# Reading a cupin surface, one edit at a time

A single phenylalanine gave this site its character: it sat on a strand of the target, and three side chains of the starting binder rested against it. The target was a cupin type-2 domain-containing protein from the Terrabacteria group, and the binder was a minibinder of 65 residues. Every structure here, and every gain, loss or tie, is a computed estimate rather than a measurement. Whether any of these designs really binds is unknown.

Target sequence: MADQSLVMKITDVPMKEMANGKFRDVFQITDETFGPDTKISAGQVWLAPDNTEGHLDVHDQDEAFYIISGHAQYYSDGEFIDVEPGDTVYCPAGSKHTFYTSDETLHLFWLIAGQWTTELADIKEEVDKGWNVVDGTTGWHLG

Starting design: MKPFLVIDKEEKLIAVVPADPNATEEEVLEKAKRIMEKDGKPFKPEDYAVMDESDKRFVEVLEAR

In silico complex, binder last:
Amino acid sequence: MADQSLVMKITDVPMKEMANGKFRDVFQITDETFGPDTKISAGQVWLAPDNTEGHLDVHDQDEAFYIISGHAQYYSDGEFIDVEPGDTVYCPAGSKHTFYTSDETLHLFWLIAGQWTTELADIKEEVDKGWNVVDGTTGWHLG
Amino acid sequence: MKPFLVIDKEEKLIAVVPADPNATEEEVLEKAKRIMEKDGKPFKPEDYAVMDESDKRFVEVLEAR
Repeated sequence: MADQSLVMKITDVPMKEMANGKFRDVFQITDETFGPDTKISAGQVWLAPDNTEGHLDVHDQDEAFYIISGHAQYYSDGEFIDVEPGDTVYCPAGSKHTFYTSDETLHLFWLIAGQWTTELADIKEEVDKGWNVVDGTTGWHLG
Repeated sequence: MKPFLVIDKEEKLIAVVPADPNATEEEVLEKAKRIMEKDGKPFKPEDYAVMDESDKRFVEVLEAR
């Protein structure tokens, strides 16, 4: 029982990348890392510059984002709002949302109530395939 | 920064391009060309049009994926 650490180091989870090469994710708090009784899911995302596709996500859970670095536009249900480091974003359940980047990598922490899920077909397909596991270094454009 | 939609002749969304609020359609399409070609995707500006938030179909086009 509970043989896992309550601290999930970023180096102890695989870094996953979508096929478009613009979106990387680490899943640090999930039912797979801390067991089926977890009440939240959380991790980190790096979104490459010039993310013009901006895959819209939607799910039946509230989500929060904390912007660690970079400047981008947050989109939710018809609204674009500039974000910068230190901002916290609340995305209510059911909102179609994404971030659009320009000349900076966006690095953020995400937290979802309950188990991580997505209703976007192309993101769901990537999850089902296990995504591309990439070098364990963090972020985009790391030397 | 202002979001611009680059759309094809069937009005399908090709890219969302943030640019200067005063950017012309030509400037938006040139930015899109640079990005798409950097990503290995051929892009001829004359094949596309630009839509901004003033178009009442903006959200419909953006979300029609």

That phenylalanine was the target's Phe80, touched by the binder's Pro3, Phe58 and Leu62. Around it the target offered a mix of charge and polarity. The binder's Glu63 paired with Lys96 and hydrogen-bonded to Tyr75, its Asp39 paired with Lys22, and its Lys41 paired with Glu53. At one edge, the side chain of the binder's Arg65 hydrogen-bonded to Tyr100 and to the backbone of Glu53 and Gly54. At another, the backbones of Met1 and Val16 in the binder hydrogen-bonded to the target's Gln73 and Thr52.

Each round below changed the current lead, meaning the best design up to that point.

## 1. P3Y/E63Y

Round 1 put tyrosine at two binder positions, 3 on the first strand and 63 on the second helix. The double variant scored far below the starting design, which stayed the current lead. Pro3 had rested on the target's Phe80, while Glu63 had paired with Lys96, hydrogen-bonded to Tyr75 and touched Leu56, despite having the like-charged Asp77 nearby. The model settled on no reliable pose for the variant, so its new contacts are unknown. Losing the negative charge opposite Lys96 may have hurt, but the round could not separate the two edits.

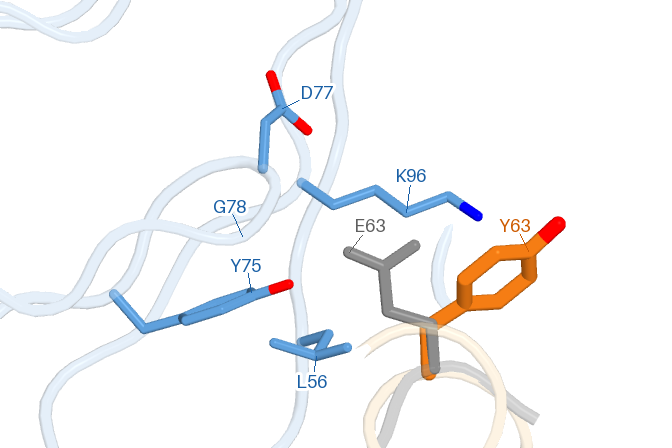
E63Y, laid onto the earlier design's pose, with the old side chain in gray, the new one in orange and the target's Leu56, Tyr75, Asp77, Gly78 and Lys96 in blue. Here and below, any dashes link polar atoms that lie close in one sampled model; the description keeps to bonds found in a majority of the models.

## 2. E63H

Round 2 changed position 63 alone, from glutamate to histidine. This was a poorer predicted binder than the starting design, which was kept. Again no trustworthy pose emerged. Histidine is polar but lacks glutamate's negative charge, so the likeliest cost was the salt bridge to the target's Lys96.

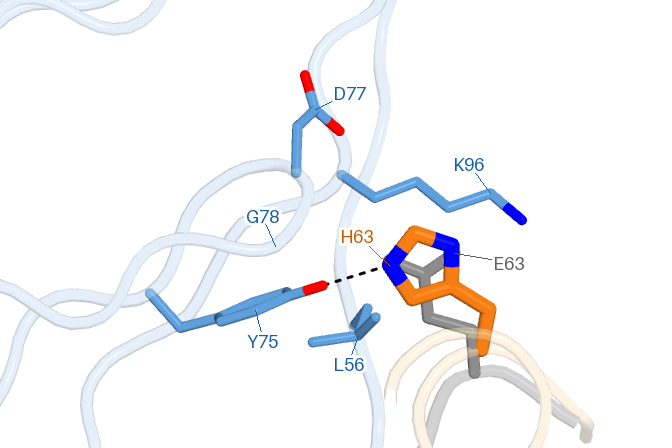
E63H, with the target's Leu56, Tyr75, Asp77, Gly78 and Lys96.

## 3. L13F/A15G

Round 3 made two edits near the start of the binder's second strand: leucine to phenylalanine at 13, in a loop, and alanine to glycine at 15. The pair was predicted to improve binding, and it became the current lead. Leu13 had made no steady contact with the target, whereas Phe13 lightly touched Thr52, Glu53 and Tyr100. Position 15 grazed Thr52 both before and after. Elsewhere, the binder's Leu62 and Arg65 both gained contact with the target's Leu56. The larger aromatic side chain plausibly helped, though the glycine's share was not isolated.

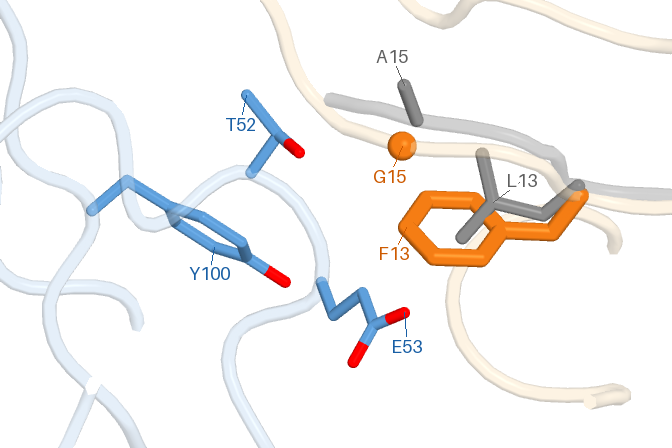
L13F/A15G, with the target's Thr52, Glu53 and Tyr100.

## 4. D39W/E53S

Round 4 replaced the binder's Asp39, on the first helix, with tryptophan, and its Glu53, in a loop, with serine. The combination was predicted to impair binding, so the round 3 design remained the current lead. Asp39 had formed a salt bridge with the target's Lys22. Trp39 instead lay against Lys22 and Ala48, and its side chain hydrogen-bonded to the backbone of Asp50. Glu53 had only grazed Phe80, and Ser53 held no steady contact. Hydrogen bonds from Met1 to Gln73 and from Lys31 to Ser102 also vanished. The lost charge pair may have mattered, but blame could not be divided between the edits.

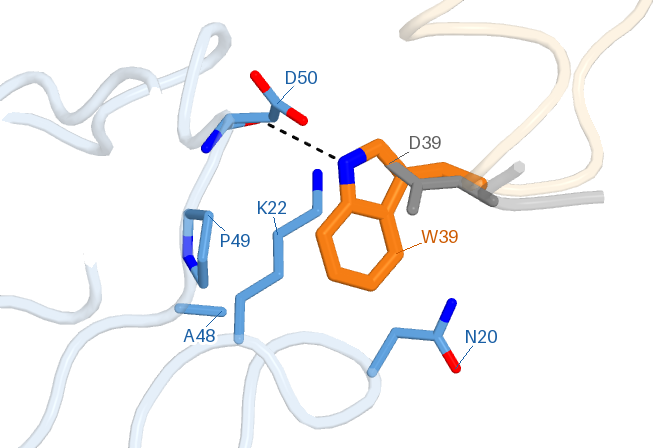
D39W, with the target's Asn20, Lys22, Ala48, Pro49 and Asp50.

## 5. P3V

Round 5 returned to position 3, this time with valine alone. It scored far below the current lead, which did not change. Proline had rested against the target's Phe80, and the variant gave no dependable pose to compare. Valine is also greasy and of similar size, so the contacts do not explain such a large drop.

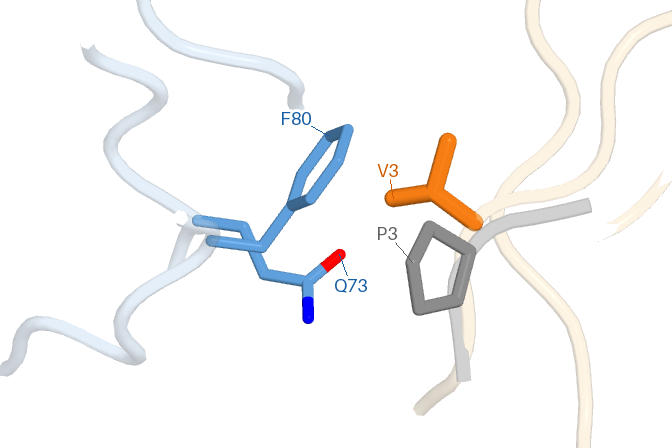
P3V, with the target's Gln73 and Phe80.

## 6. E63T

Round 6 tried threonine at position 63. It was predicted to destabilize the complex strongly, and the current lead stood. Glu63 still had its salt bridge to the target's Lys96, its hydrogen bond to Tyr75 and its contact with Leu56. No reliable pose was found for Thr63. Like tyrosine and histidine before it, threonine could not supply the negative charge that Lys96 appears to favor.

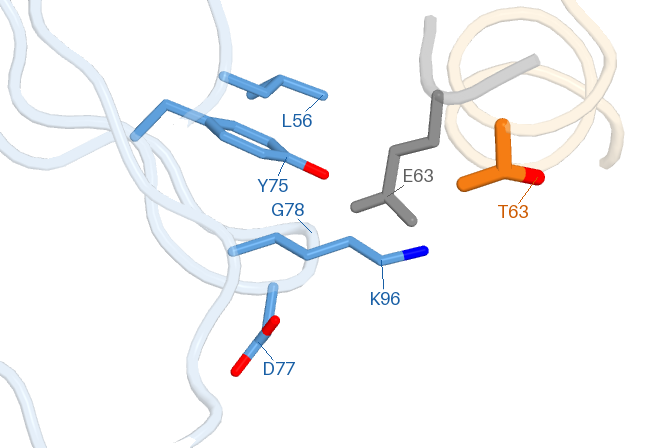
E63T, laid onto the earlier design's pose, with the target's Leu56, Tyr75, Asp77, Gly78 and Lys96.

## 7. F13T

Round 7 changed Phe13, one of the residues brought in by round 3, to threonine. The variant scored below the current lead and was dropped. Phe13's light contacts with the target's Thr52, Glu53 and Tyr100 disappeared. So did two contacts elsewhere, between the binder's Pro18 and Ser102 and between its Arg65 and Leu56. Threonine is smaller and not aromatic, which probably left this edge less well covered.

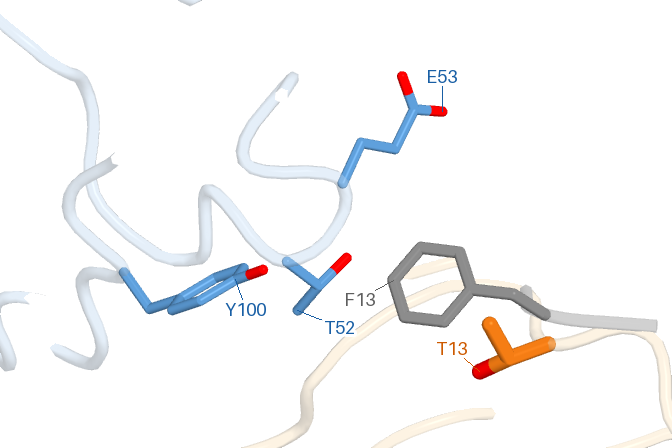
F13T, with the target's Thr52, Glu53 and Tyr100.

## 8. V16L

Round 8 lengthened Val16, on the binder's second strand, to leucine. This was a poorer predicted binder, and the current lead was unchanged. The backbone hydrogen bond to the target's Thr52 survived, as did contact with Tyr100, and Leu16 also reached Phe80. In exchange, the binder's Leu62 lost its contact with Leu56. The bulkier side chain may have disturbed its neighbors more than its extra contact was worth.

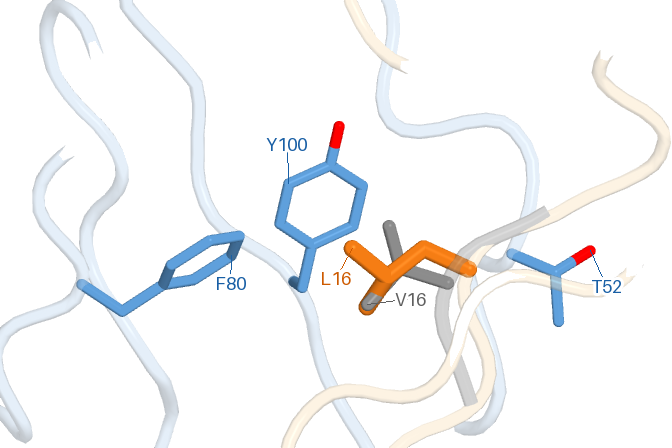
V16L, with the target's Thr52, Phe80 and Tyr100.

## 9. V16L/R34K

Round 9 combined the same leucine with a change from arginine to lysine at position 34, on the first helix. The pair was predicted to impair binding, so it was not carried forward. Leu16 made the same contacts as in round 8, and Leu62 again lost Leu56. Neither Arg34 nor Lys34 had a steady contact with the target. The extra bulk at 16 remains a plausible cause, with no visible compensation from position 34.

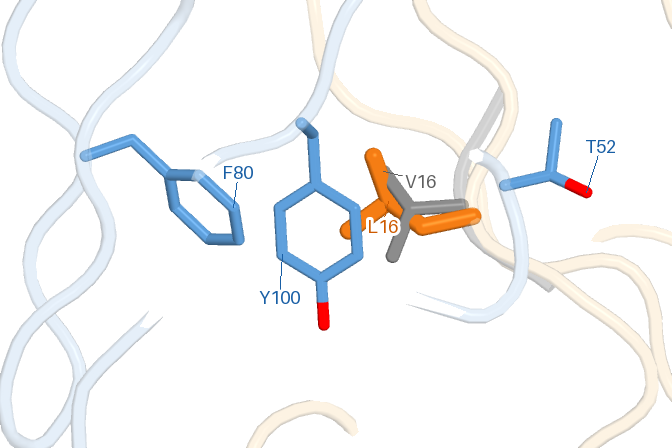
V16L, from the V16L/R34K variant, with the target's Thr52, Phe80 and Tyr100.

## 10. P3A

Round 10 put alanine at position 3. It scored below the current lead, which was retained. Ala3 still touched the target's Phe80, so the direct contact does not account for the result. Two interactions did go missing elsewhere: Met1's backbone hydrogen bond to Gln73 and a salt bridge between the binder's Lys38 and the target's Asp50. Why the edit would cost them is not clear from the contacts.

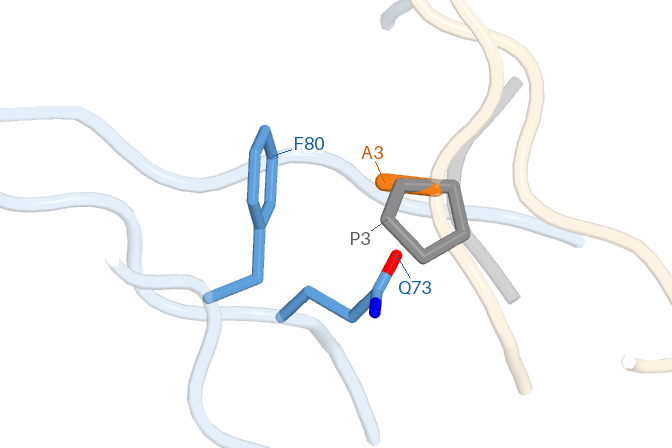
P3A, with the target's Gln73 and Phe80.

## 11. P18L

Round 11 changed Pro18, on the binder's second strand, to leucine. The edit was predicted to stabilize the complex, and its design became the current lead. Proline had touched only Ser102 of the target. Leucine kept that contact and added Gln73, Tyr100 and Thr101. Its longer, greasy side chain probably covered more of this patch.

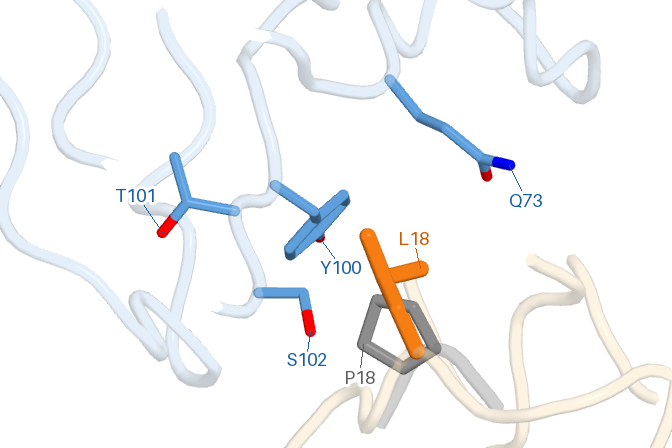
P18L, with the target's Gln73, Tyr100, Thr101 and Ser102.

## 12. E53K

Round 12 reversed the charge at the binder's position 53, from glutamate to lysine. This was a better predicted binder and took over as the current lead. Glu53 had done little more than graze the target's Phe80. The side chain of Lys53 formed a salt bridge with Glu79 and a hydrogen bond to the backbone of Gly78. A positive charge simply suits the acidic Glu79 better than a negative one.

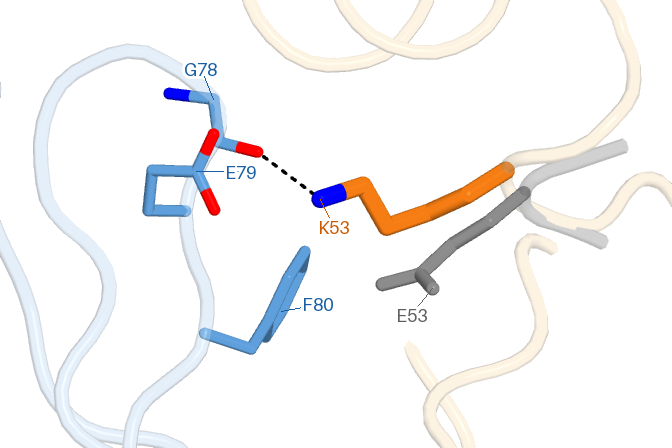
E53K, with the target's Gly78, Glu79 and Phe80.

## 13. I35R

Round 13 exchanged Ile35, on the binder's first helix, for arginine. It was predicted to impair binding, and the round 12 design stayed in front. Isoleucine had rested on the target's Asp50 and Thr52. Arginine kept Asp50, touched Lys22 and hydrogen-bonded through its side chain to the backbone of Pro49, but lost Thr52. The binder's Lys31 gained a salt bridge with Asp50, while Lys53 lost its own with Glu79. Giving up a greasy side chain here seems to have cost more than the new polar contacts returned.

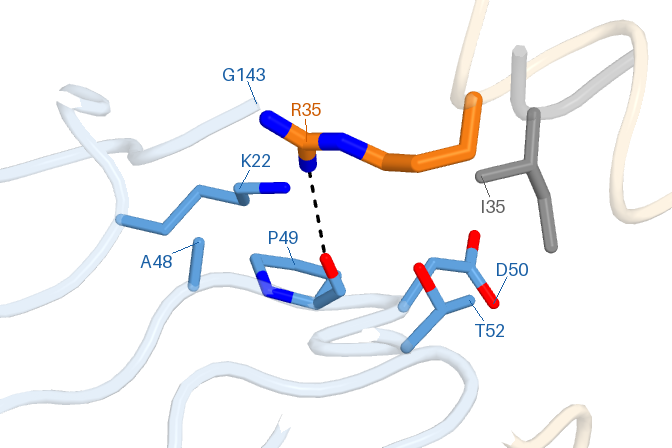
I35R, with the target's Lys22, Ala48, Pro49, Asp50, Thr52 and Gly143.

## 14. K31E/L62A

Round 14 changed Lys31 to glutamate on the first helix and Leu62 to alanine on the second. The double variant scored far below the current lead, which was kept. Lys31 had hydrogen-bonded to the target's Ser102, and Leu62 had touched Leu56, Tyr75 and Phe80. Neither replacement held a steady contact. The whole pose shifted, and the salt bridges from the binder's Lys41 and Lys53 were lost too. Alanine's small size may have emptied the greasy center, but the edits were never tested apart.

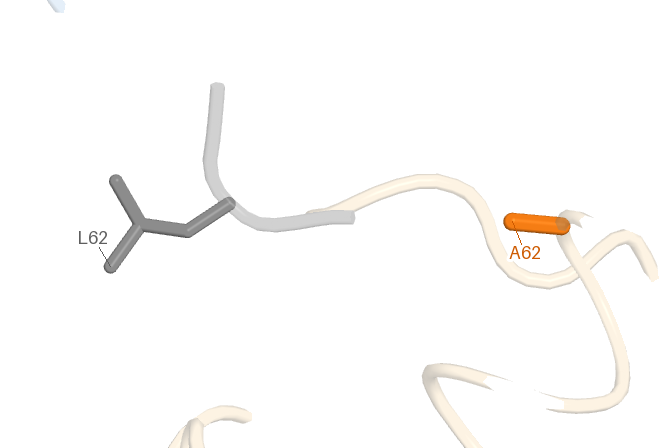
L62A, with the old binder laid onto the new pose and no target residue close enough to be drawn.

## 15. M1F/R65F

Round 15 placed phenylalanine at both ends of the binder, positions 1 and 65. The pair was predicted to destabilize the complex by a wide margin, leaving the current lead in place. Phe1 kept the backbone hydrogen bond to the target's Gln73 and added contact with Ser102. Phe65 lost Arg65's hydrogen bonds to Tyr100 and to the backbone of Glu53 and Gly54, along with its contact with Leu56, and only brushed Glu53. The loss of a polar, charged side chain at 65 is the likelier cause, though the pairing leaves this unproven.

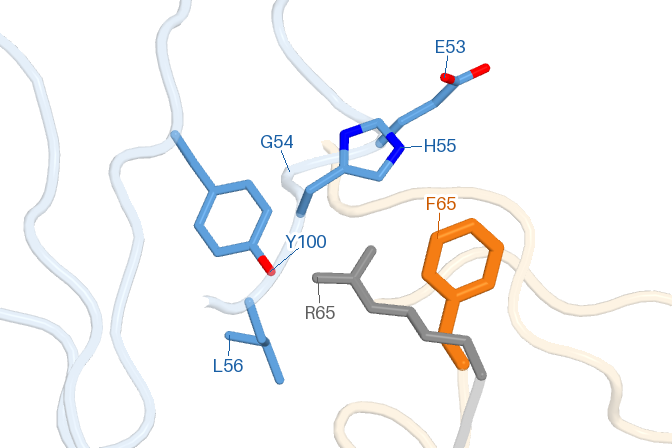
R65F, with the target's Glu53, Gly54, His55, Leu56 and Tyr100.

## 16. I35T

Round 16 tried threonine at position 35. It was a poorer predicted binder than the current lead and was set aside. Threonine still touched the target's Asp50 but no longer reached Thr52, the same contact lost with arginine. Being smaller and more polar, it probably offered too little greasy surface.

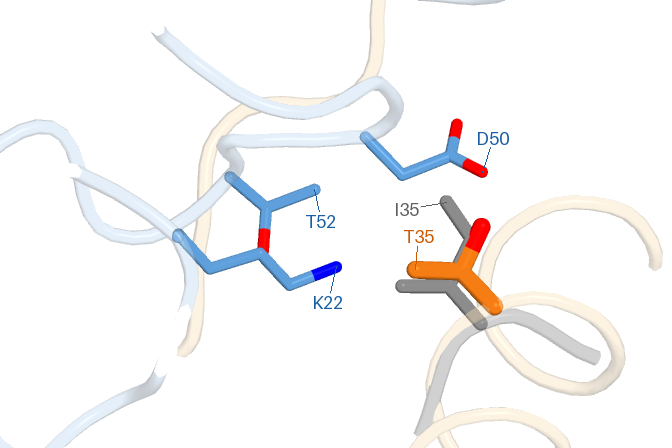
I35T, with the target's Lys22, Asp50 and Thr52.

## 17. L18I

Round 17 changed Leu18, introduced in round 11, to isoleucine. The variant scored below the current lead, which again held. Isoleucine touched the target's Tyr100 and Ser102 but lost Gln73 and Thr101. The two side chains are equally greasy, so the difference probably lay in shape, with isoleucine covering less of the patch.

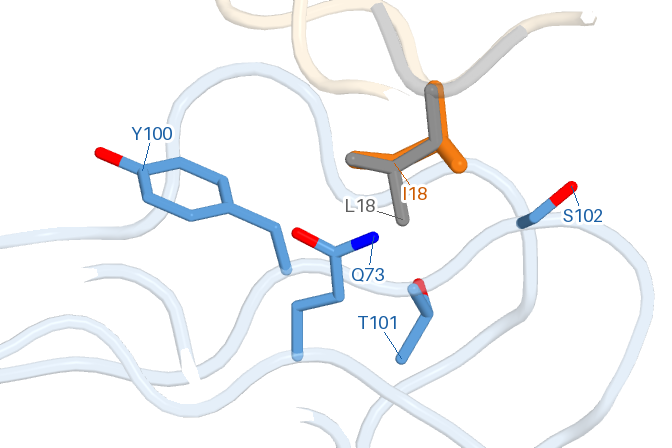
L18I, with the target's Gln73, Tyr100, Thr101 and Ser102.

## The final design

The best design overall was the one from round 12, carrying L13F/A15G/P18L/E53K. It was a far better predicted binder than the starting design, with a confidently modelled interface.

Final design: MKPFLVIDKEEKFIGVVLADPNATEEEVLEKAKRIMEKDGKPFKPEDYAVMDKSDKRFVEVLEAR

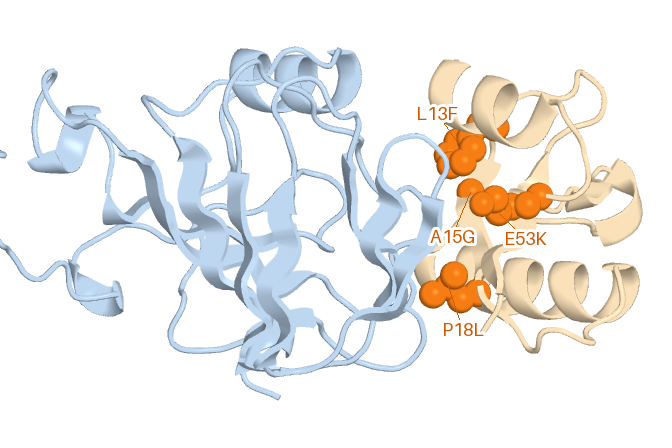
The whole final complex, with the target in pale blue, the binder in pale orange and the side chains that differ from the start as orange spheres.

## What this target wants from a binder

The predictions favor a greasy center ringed by matched charges. At the center, the binder's Pro3, Phe58 and Leu62 meet the target's Phe80. Proline is the safest choice at 3, since valine and alanine alone both fared worse, for reasons the contacts leave open. Leu62 looks important, but it was tested only alongside K31E.

Position 63 calls for glutamate, facing Lys96 and Tyr75; none of the uncharged or weakly charged replacements held up. Position 53 favors lysine, opposite Glu79. Asp39 and Arg65 are best kept for their polar contacts, with the caution that each was changed only in company.

Along the second strand and the loop before it, the predictions favor side chains fitted to their patch: phenylalanine over threonine at 13, valine over leucine at 16, and leucine over proline or isoleucine at 18. The benefit of phenylalanine over the original leucine at 13 remains tied to A15G. On the first helix, isoleucine at 35 outdid both arginine and threonine.

What to avoid, then, is removing the charge that faces Lys96, putting polar groups where Ile35 sits, and assuming that more contacts mean a better design. Leucine at 16 gained a contact with Phe80 and still lost ground.